Student: The target is a ParB N-terminal domain-containing protein from Rhodospirillales, possibly just one domain of it.

Target sequence: MKTIDIAIEEIYVPVKSKKNADDARVEAAAEGYIETGKIIPVRVRHDGKRYVLVNGVNRLAALKALGEETITAFLVRAVQH

Starting antibody Fv, numbered sequentially along each chain: VH: EVQLQQSGAELVRPGALVKLSCKASGFTITRYNTHWVKQRPEQGLEWIGRINAKRGVVIYDPKFQGKASITADTSSNTAYLQLSSLTSEDTAVYYCARREVLRGRIAFAYWGQGTSVTVSS VL: DIQMTQSPASLSVSVGETVTITCRASENIDNYLAWYQQKQGKSPQLLVYAASNLADGVPSRFSGSGSGTQYSLKINSLQSEDFGNYYCQHSGNSLSLTFGGGTKLEIK

Backbone model:
Amino acid sequence: MKTIDIAIEEIYVPVKSKKNADDARVEAAAEGYIETGKIIPVRVRHDGKRYVLVNGVNRLAALKALGEETITAFLVRAVQH
Amino acid sequence: EVQLQQSGAELVRPGALVKLSCKASGFTITRYNTHWVKQRPEQGLEWIGRINAKRGVVIYDPKFQGKASITADTSSNTAYLQLSSLTSEDTAVYYCARREVLRGRIAFAYWGQGTSVTVSS
Amino acid sequence: DIQMTQSPASLSVSVGETVTITCRASENIDNYLAWYQQKQGKSPQLLVYAASNLADGVPSRFSGSGSGTQYSLKINSLQSEDFGNYYCQHSGNSLSLTFGGGTKLEIK
């Protein structure tokens, strides 16, 4: 699956995903990115209007805290199992 | 039309301080990071750092820690690069630049015209 | 950190010739590769993004190619306005961005 860069300001974070945010995990993701320059891509879907975060709320918060312009993502269908 | 308008050339003495400006038009600096790049006459492009003006976050290349200070004034839509303790090694053209996402990849799509700084003894 | 090794450092060629400039990354960069052209006395300008896509207004005699760690910029039928400097760059997210060392293209 190919990755794309998405402007962080274009990603909507659903309320359910916000409940999974954890400061310790955000700090760990930020530290990992600082050390390696890499971060596991988040998952987003496009609802026809905007990008919606499916997975990766802590990684997204980490890159926001570091002032990044974009985040690398997989564009997925909103299929829940 | 996106434009980055930089301040005029500077002739300064060693040990002095200079502050360069980069005024944005066609977008707000709170929606895109402003990057600064140095080019010495016989050298390539060196990235200095960037500012996210919305979040108030600045990141510098380690080589420029303590040399460069990047700030922004959102009310005037202007970013600044301040260089301190100037030496002959700081003689260069300094560019501001903005990145853009193009077909899912980010690249420097917009560049200022550059500001020449000459440090003479 | 990702190092970008660009070659050759300089090249002297005639109008009408075909040139190839190469750029090697220290690790796989998955087509996060941009090329910039800097004509004498001007600021850099985006030439190629995502390894192979031409920026708006760039003539079709330019082409970018490559994958993984190895990338190339090719100029077919070189024109006199093509002289200047060319830089590759790893264009992905990073806390320290790095350009290739540059290639000075001189027209005979």
């Amino acid at each position: 699956m190919k990755t794309i860069d998405i402007a962080i300001e274009e990603i909507y974070v659903p309320v359910k995903s916000k409940k999974n945010a954890d400061d310790a995990r955000v700090e760990a993701a930020a530290e990992g990115y600082i050390e390696t320059g890499k971060i596991i891509p988040v998952r987003v879907r496009h609802d026809g209007k905007r990008y919606v975060l499916v997975n990766g709320v802590n990684r997204l918060a980490a890159l926001k805290a570091l002032g990044e312009e974009t985040i690398t993502a997989f564009l997925v269908r909103a299929v829940q199992h | 039309e996106v434009q980055l308008q930089q301040s005029g050339a500077e002739l300064v003495r060693p040990g002095a301080l200079v502050k360069l400006s980069c005024k944005a038009s066609g977008f707000t600096i709170t929606r895109y990071n402003t990057h600064w790049v140095k080019q010495r006459p016989e050298q390539g492009l060196e990235w200095i750092g960037r500012i996210n003006a919305k979040r108030g976050v600045v990141i510098y290349d380690p080589k420029f820690q303590g040399k460069a200070s990047i700030t922004a004034d959102t009310s005037s839509n202007t970013a600044y690069l301040q260089l301190s303790s100037l030496t002959s090694e700081d003689t260069a053209v300094y560019y501001c630049a903005r990145r853009e996402v193009l077909r899912g990849r980010i690249a420097f799509a917009y560049w200022g015209q550059g500001t020449s700084v000459t440090v003479s003894s | 950190d990702i190092q970008m090794t660009q070659s050759p450092a300089s090249l002297s060629v005639s109008v009408g010739e075909t040139v190839t400039i190469t750029c090697r990354a220290s690790e796989n960069i998955d087509n996060y590769l941009a090329w910039y052209q800097q004509k004498q006395g001007k600021s850099p300008q985006l030439l190629v993004y995502a390894a192979s896509n031409l920026a708006d207004g760039v003539p079709s005699r330019f082409s970018g190619s490559g994958s993984g760690t190895q990338y190339s910029l090719k100029i077919n039928s070189l024109q006199s306005e093509d002289f200047g400097n060319y830089y590759c760059q790893h264009s992905g997210n990073s806390l320290s961005l790095t350009f290739g060392g540059g290639t000075k293209l001189e027209i005979k």

Tutor: All structures and effects here are a model's predictions, and real binding may differ.

Student: I'll prefix heavy-chain residues with H: and light-chain residues with L:, leaving the target's bare. The first mutant swaps D to P at position L:30, in CDR-L1, where the aspartate has no steady target contact. Will the target be bound less tightly?

Tutor: Yes, far less tightly in the prediction, and the model cannot place the antibody reliably. Contacts don't explain this, but proline restricts the backbone and may distort the loop. We keep the starting design.

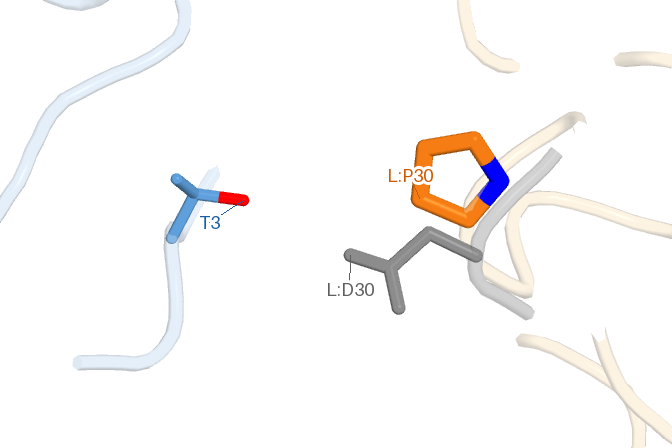
D to P at position L:30 near T3, overlaid on the earlier pose, with the old side chain gray, the new one orange and target residues blue. Throughout, dashed lines are the polar contacts of just the one model drawn; the description keeps to bonds found in a majority of the models.

Student: Take T to V at position H:30 with Y to P at position H:32. Neither CDR-H1 residue touches the target steadily. Does the pair leave affinity intact?

Tutor: Predicted affinity actually increases, making this the running best. H:V30 rests against E10 and H:P32 grazes E69. H:R31 also settles against E69 and L:L95 against L66, although H:H35 loses its hydrogen bond to E69. The loop may fit the surface better, but neither swap can be credited alone.

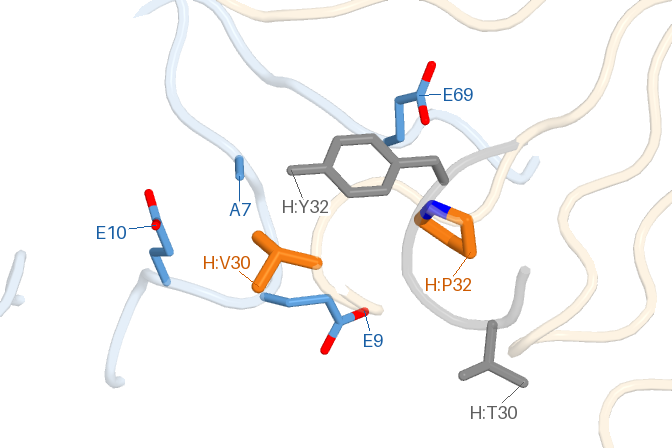
T to V at position H:30 and Y to P at position H:32 near A7, E9, E10 and E69, with the old binder overlaid on the new pose.

Student: Would H to D at position H:35 with N to Q at position L:93 disrupt binding? The CDR-H1 histidine now just brushes E69, while the CDR-L3 asparagine lies against Y33 and hydrogen-bonds to the G37 backbone.

Tutor: Yes, predicted binding is badly disrupted, with no dependable placement, so both are dropped. Aspartate could repel E69, and glutamine could be too long for the backbone bond. Either might be responsible.

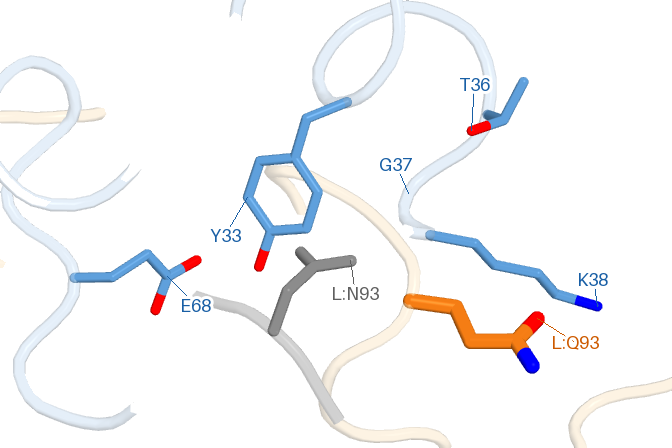
N to Q at position L:93 near Y33, G37, K38 and E68, overlaid on the earlier pose.

Student: In CDR-L1, L:Y32 sits against D5 and hydrogen-bonds to D5 and T72. Is Y to R at position L:32 a gain-of-affinity swap?

Tutor: Yes, computed affinity improves, and this becomes the running best. The arginine forms a salt bridge with D5 and a hydrogen bond to T3. A positive charge probably suits that aspartate better than a neutral ring does. Elsewhere, salt bridges appear from H:R31 to E10 and H:R50 to E68, while H:R55 loses its bridge to E9, and H:V30 and L:L95 ease off E10 and L66.

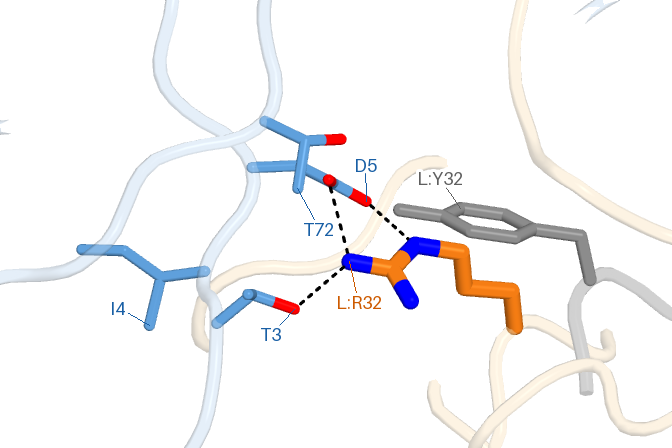
Y to R at position L:32, with T3, I4, D5 and T72.

Student: H:I106, in CDR-H3, nestles against D5 and T70, and L:D30 now skims T3. How would you classify binding after I to Y at position H:106 with D to N at position L:30: increased, decreased or unchanged?

Tutor: Sharply decreased, the model predicts, and it finds no convincing arrangement. Tyrosine may be too bulky for the isoleucine's space, though the light-chain swap could also matter. Neither is kept.

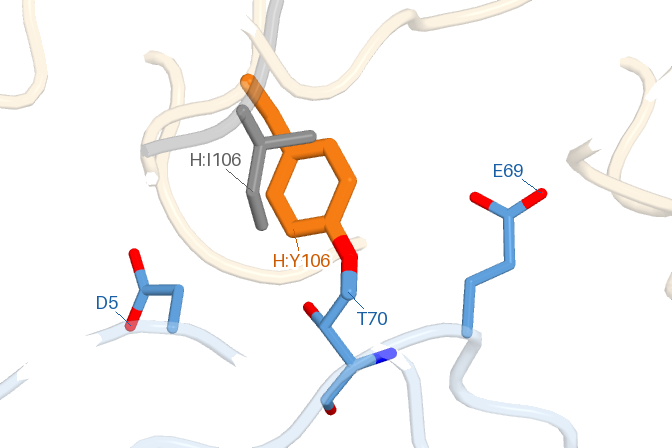
I to Y at position H:106, with D5, E69 and T70.

Student: What happens with R to W at position L:32, replacing the arginine that bridges to D5 and hydrogen-bonds to T3?

Tutor: Binding probably deteriorates a great deal, so arginine stays. Tryptophan hydrogen-bonds to D5 and leans on T72, while H:V30 regains E10 and H:I106 adds a backbone bond to D5. These apparently cannot replace the charge pairing, and the large ring may fit poorly.

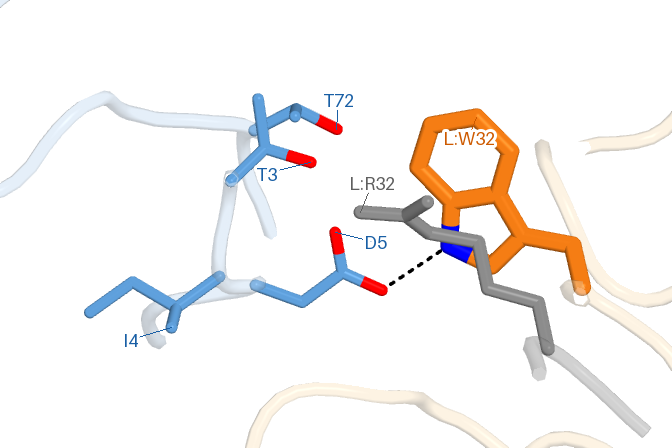
R to W at position L:32, with T3, I4, D5 and T72.

Student: H:R50, in CDR-H2, hydrogen-bonds to the L66 and G67 backbone, lies against G67 and forms a salt bridge with E68. Will the target be bound less tightly after R to I at position H:50?

Tutor: Yes, less tightly by prediction, and the running best stands. Isoleucine touches E69 but offers neither charge nor side-chain hydrogen bonds. H:N33 and H:N52 lose their bonds to this loop's backbone too, suggesting that arginine organizes a wider network. Gains such as H:H35 bonding to E69 and H:R105 pairing with D5 don't compensate.

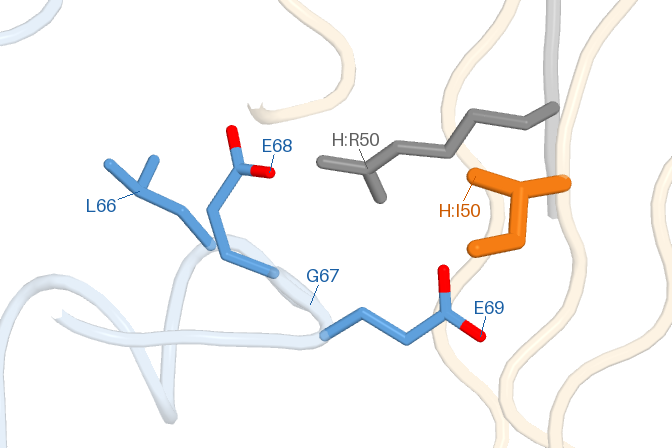
R to I at position H:50, with L66, G67, E68 and E69.

Student: Does N to G at position L:93 leave affinity intact? That is the asparagine against Y33 and the G37 backbone.

Tutor: No, predicted affinity drops, so asparagine is retained. Glycine makes only glancing contact with Y33 and E68, and the bridge from H:R31 to E10 disappears. Removing the side chain likely costs both the snug fit and the hydrogen bond, and may loosen the loop.

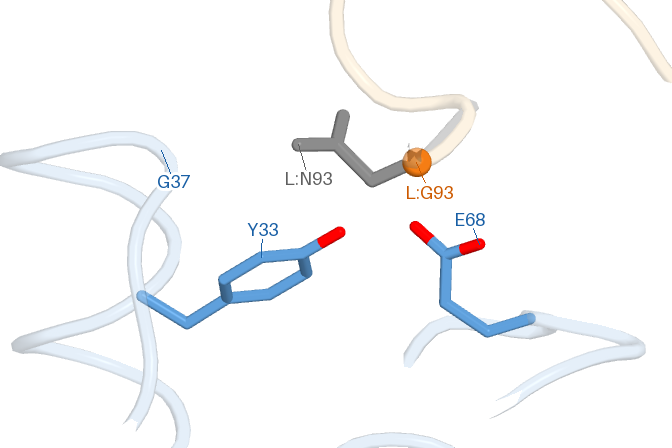
N to G at position L:93, with Y33, G37 and E68.

Student: H:R55, in CDR-H2, presses against K64, another positive charge. Would R to Y at position H:55 disrupt binding?

Tutor: No, modelled binding looks about the same, and the running best is unchanged. Tyrosine removes the like-charge pairing but only grazes E9 and K64. H:R105 and L:R32 trade their T3 bonds for contacts with D5 and T72 respectively, and H:R50 loses its bridge to E68. The gains and losses may cancel.

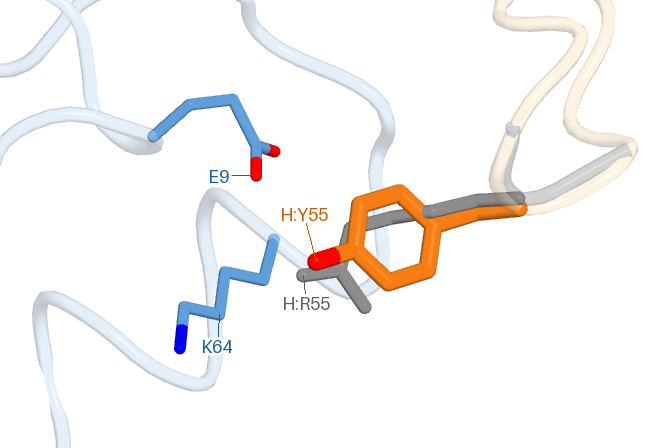
R to Y at position H:55, with E9 and K64.

Student: L:L95, in CDR-L3, rests on Y33. Is L to E at position L:95 a gain-of-affinity swap?

Tutor: No, it greatly reduces predicted affinity and is discarded. Glutamate still lies on Y33, and L:N93 gains a backbone bond there, while H:R31 loses its bridge to E10. The likely trouble is a negative charge beside the hydrophobic Y33, I34 and L66, with acidic E68 nearby.

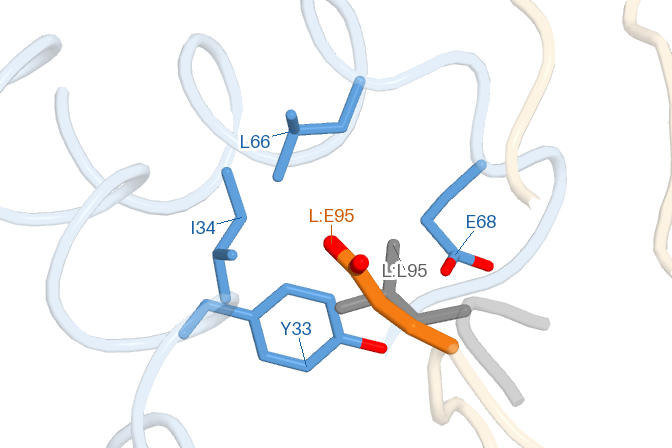
L to E at position L:95, with Y33, I34, L66 and E68.

Student: Consider R to N at position H:99 with L to A at position L:95. The CDR-H3 arginine forms a salt bridge with E69, and the leucine covers Y33. Is binding increased, decreased or unchanged?

Tutor: Greatly decreased in the prediction, with no trustworthy binding geometry, so neither carries forward. Asparagine cannot form the salt bridge and alanine offers less hydrophobic surface, but their effects can't be separated here.

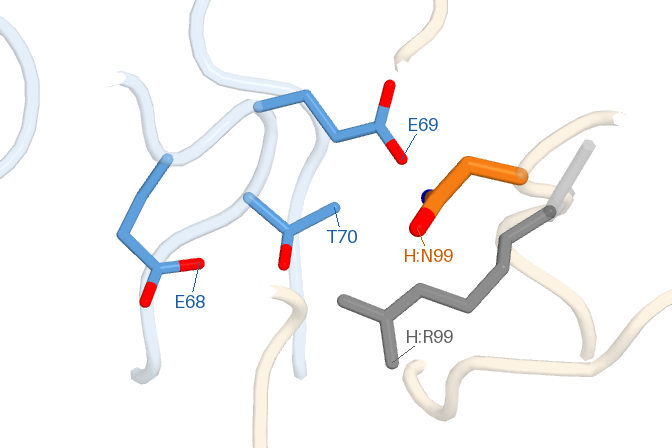
R to N at position H:99 near E68, E69 and T70, overlaid on the earlier pose.

Student: What happens with G to A at position H:104 plus R to S at position L:32? The CDR-H3 glycine bonds backbone to backbone with D5, and the arginine holds D5 and T3.

Tutor: Binding probably deteriorates severely, and the model settles on no credible complex. Serine is short and uncharged, while alanine might hinder a backbone shape that glycine allows. Both could weaken the hold on D5, and both are rejected.

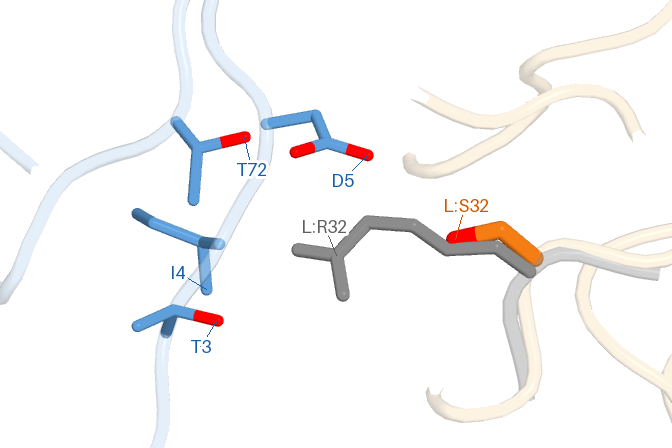
R to S at position L:32 near T3, I4, D5 and T72, overlaid on the earlier pose.

Student: H:V101, in CDR-H3, lightly touches D5, A7 and T70. Will the target be bound less tightly after V to N at position H:101?

Tutor: Yes, the prediction is much weaker binding, so valine stays. Asparagine hydrogen-bonds to the D5 backbone and L:D30 to T3, but H:R31 loses its bridge to E10. The contacts hardly explain so large a drop. Perhaps valine supports the loop's shape, or the polar amide is costly to bury.

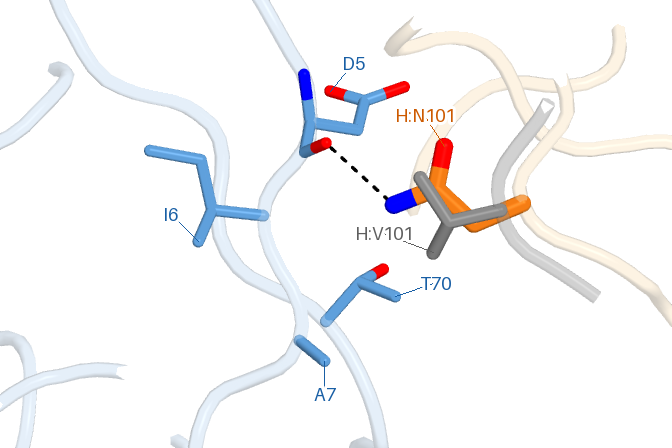
V to N at position H:101, with D5, I6, A7 and T70.

Student: Does R to Y at position H:55 together with R to Y at position L:32 leave affinity intact? The first arginine adjoins K64, and the second engages D5 and T3.

Tutor: No, predicted affinity drops steeply, and both arginines remain. H:Y55 scarcely reaches K64. L:Y32 again sits against D5 and hydrogen-bonds to D5 and T72, without a salt bridge. The heavy-chain swap was neutral alone and arginine beat tyrosine at L:32 earlier, so the lost charge there is the likelier cause, though the pairing may deepen the loss.

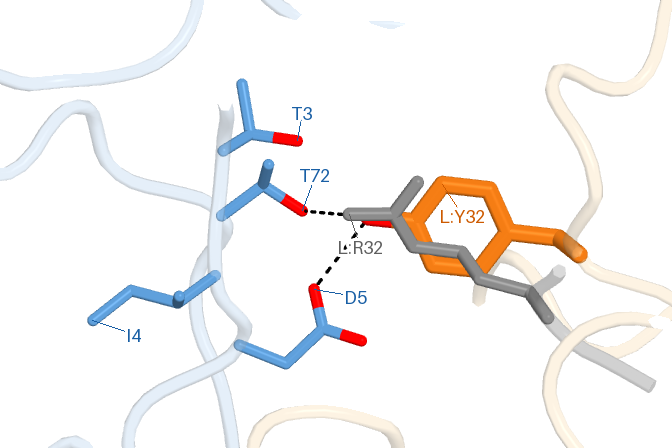
R to Y at position L:32, with T3, I4, D5 and T72.

Student: H:I59, in CDR-H2, just brushes L66. Would I to L at position H:59 disrupt binding?

Tutor: No, predicted binding looks undisturbed, but no better, so the swap isn't adopted. Leucine has no steady target contact, and H:V30 touches E10 again. This position probably lies too near the edge for such a mild change to matter.

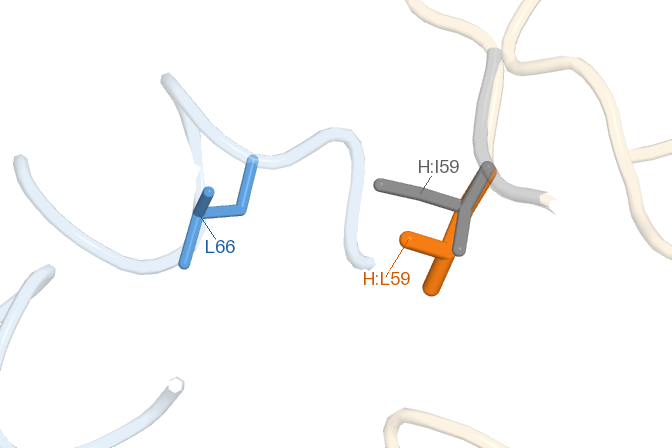
I to L at position H:59, with L66.

Student: Which design is best overall?

Tutor: The one with T to V at position H:30, Y to P at position H:32 and Y to R at position L:32. Its predicted binding is far better than the starting design's, with a confidently modelled interface.

Final sequence: VH: EVQLQQSGAELVRPGALVKLSCKASGFTIVRPNTHWVKQRPEQGLEWIGRINAKRGVVIYDPKFQGKASITADTSSNTAYLQLSSLTSEDTAVYYCARREVLRGRIAFAYWGQGTSVTVSS VL: DIQMTQSPASLSVSVGETVTITCRASENIDNRLAWYQQKQGKSPQLLVYAASNLADGVPSRFSGSGSGTQYSLKINSLQSEDFGNYYCQHSGNSLSLTFGGGTKLEIK

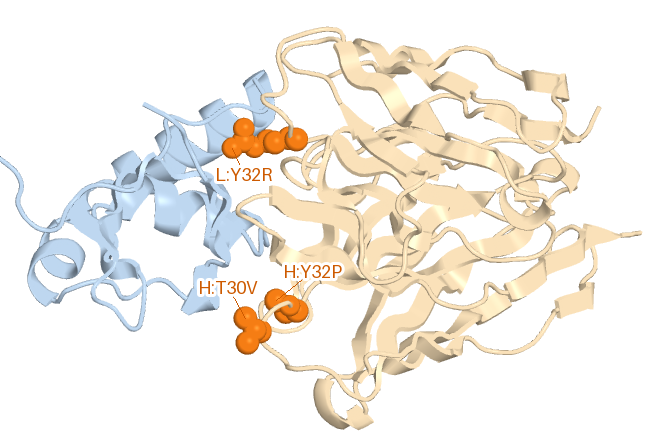
The whole final complex, with the target pale blue, the binder pale orange and side chains that differ from the start as orange spheres.

Student: So what does this target want from a binder?

Tutor: The predictions favor positive side chains facing its acids, most clearly L:R32 at D5 and H:R50 at E68, where arginine also bonds to the L66 and G67 backbone. H:N33 and H:N52 reinforce that loop contact. H:R99 at E69, H:R31 at E10 and H:K54 at E9 fit the charge pattern, though none was tested alone.

Around Y33, they favor hydrophobic L:L95 and the small amide of L:N93, which reaches the G37 backbone. They support keeping H:V30 and H:P32 as a pair, valine at H:101 and, less certainly, H:G104 and H:I106 beside D5. H:55 and H:59 tolerated the swaps tried singly.

They argue against aromatic rings at L:32, proline at L:30, glutamate at L:95, and stripping the polar groups from H:50 or L:93. As asparagine at H:101 shows, an extra hydrogen bond need not mean tighter predicted binding.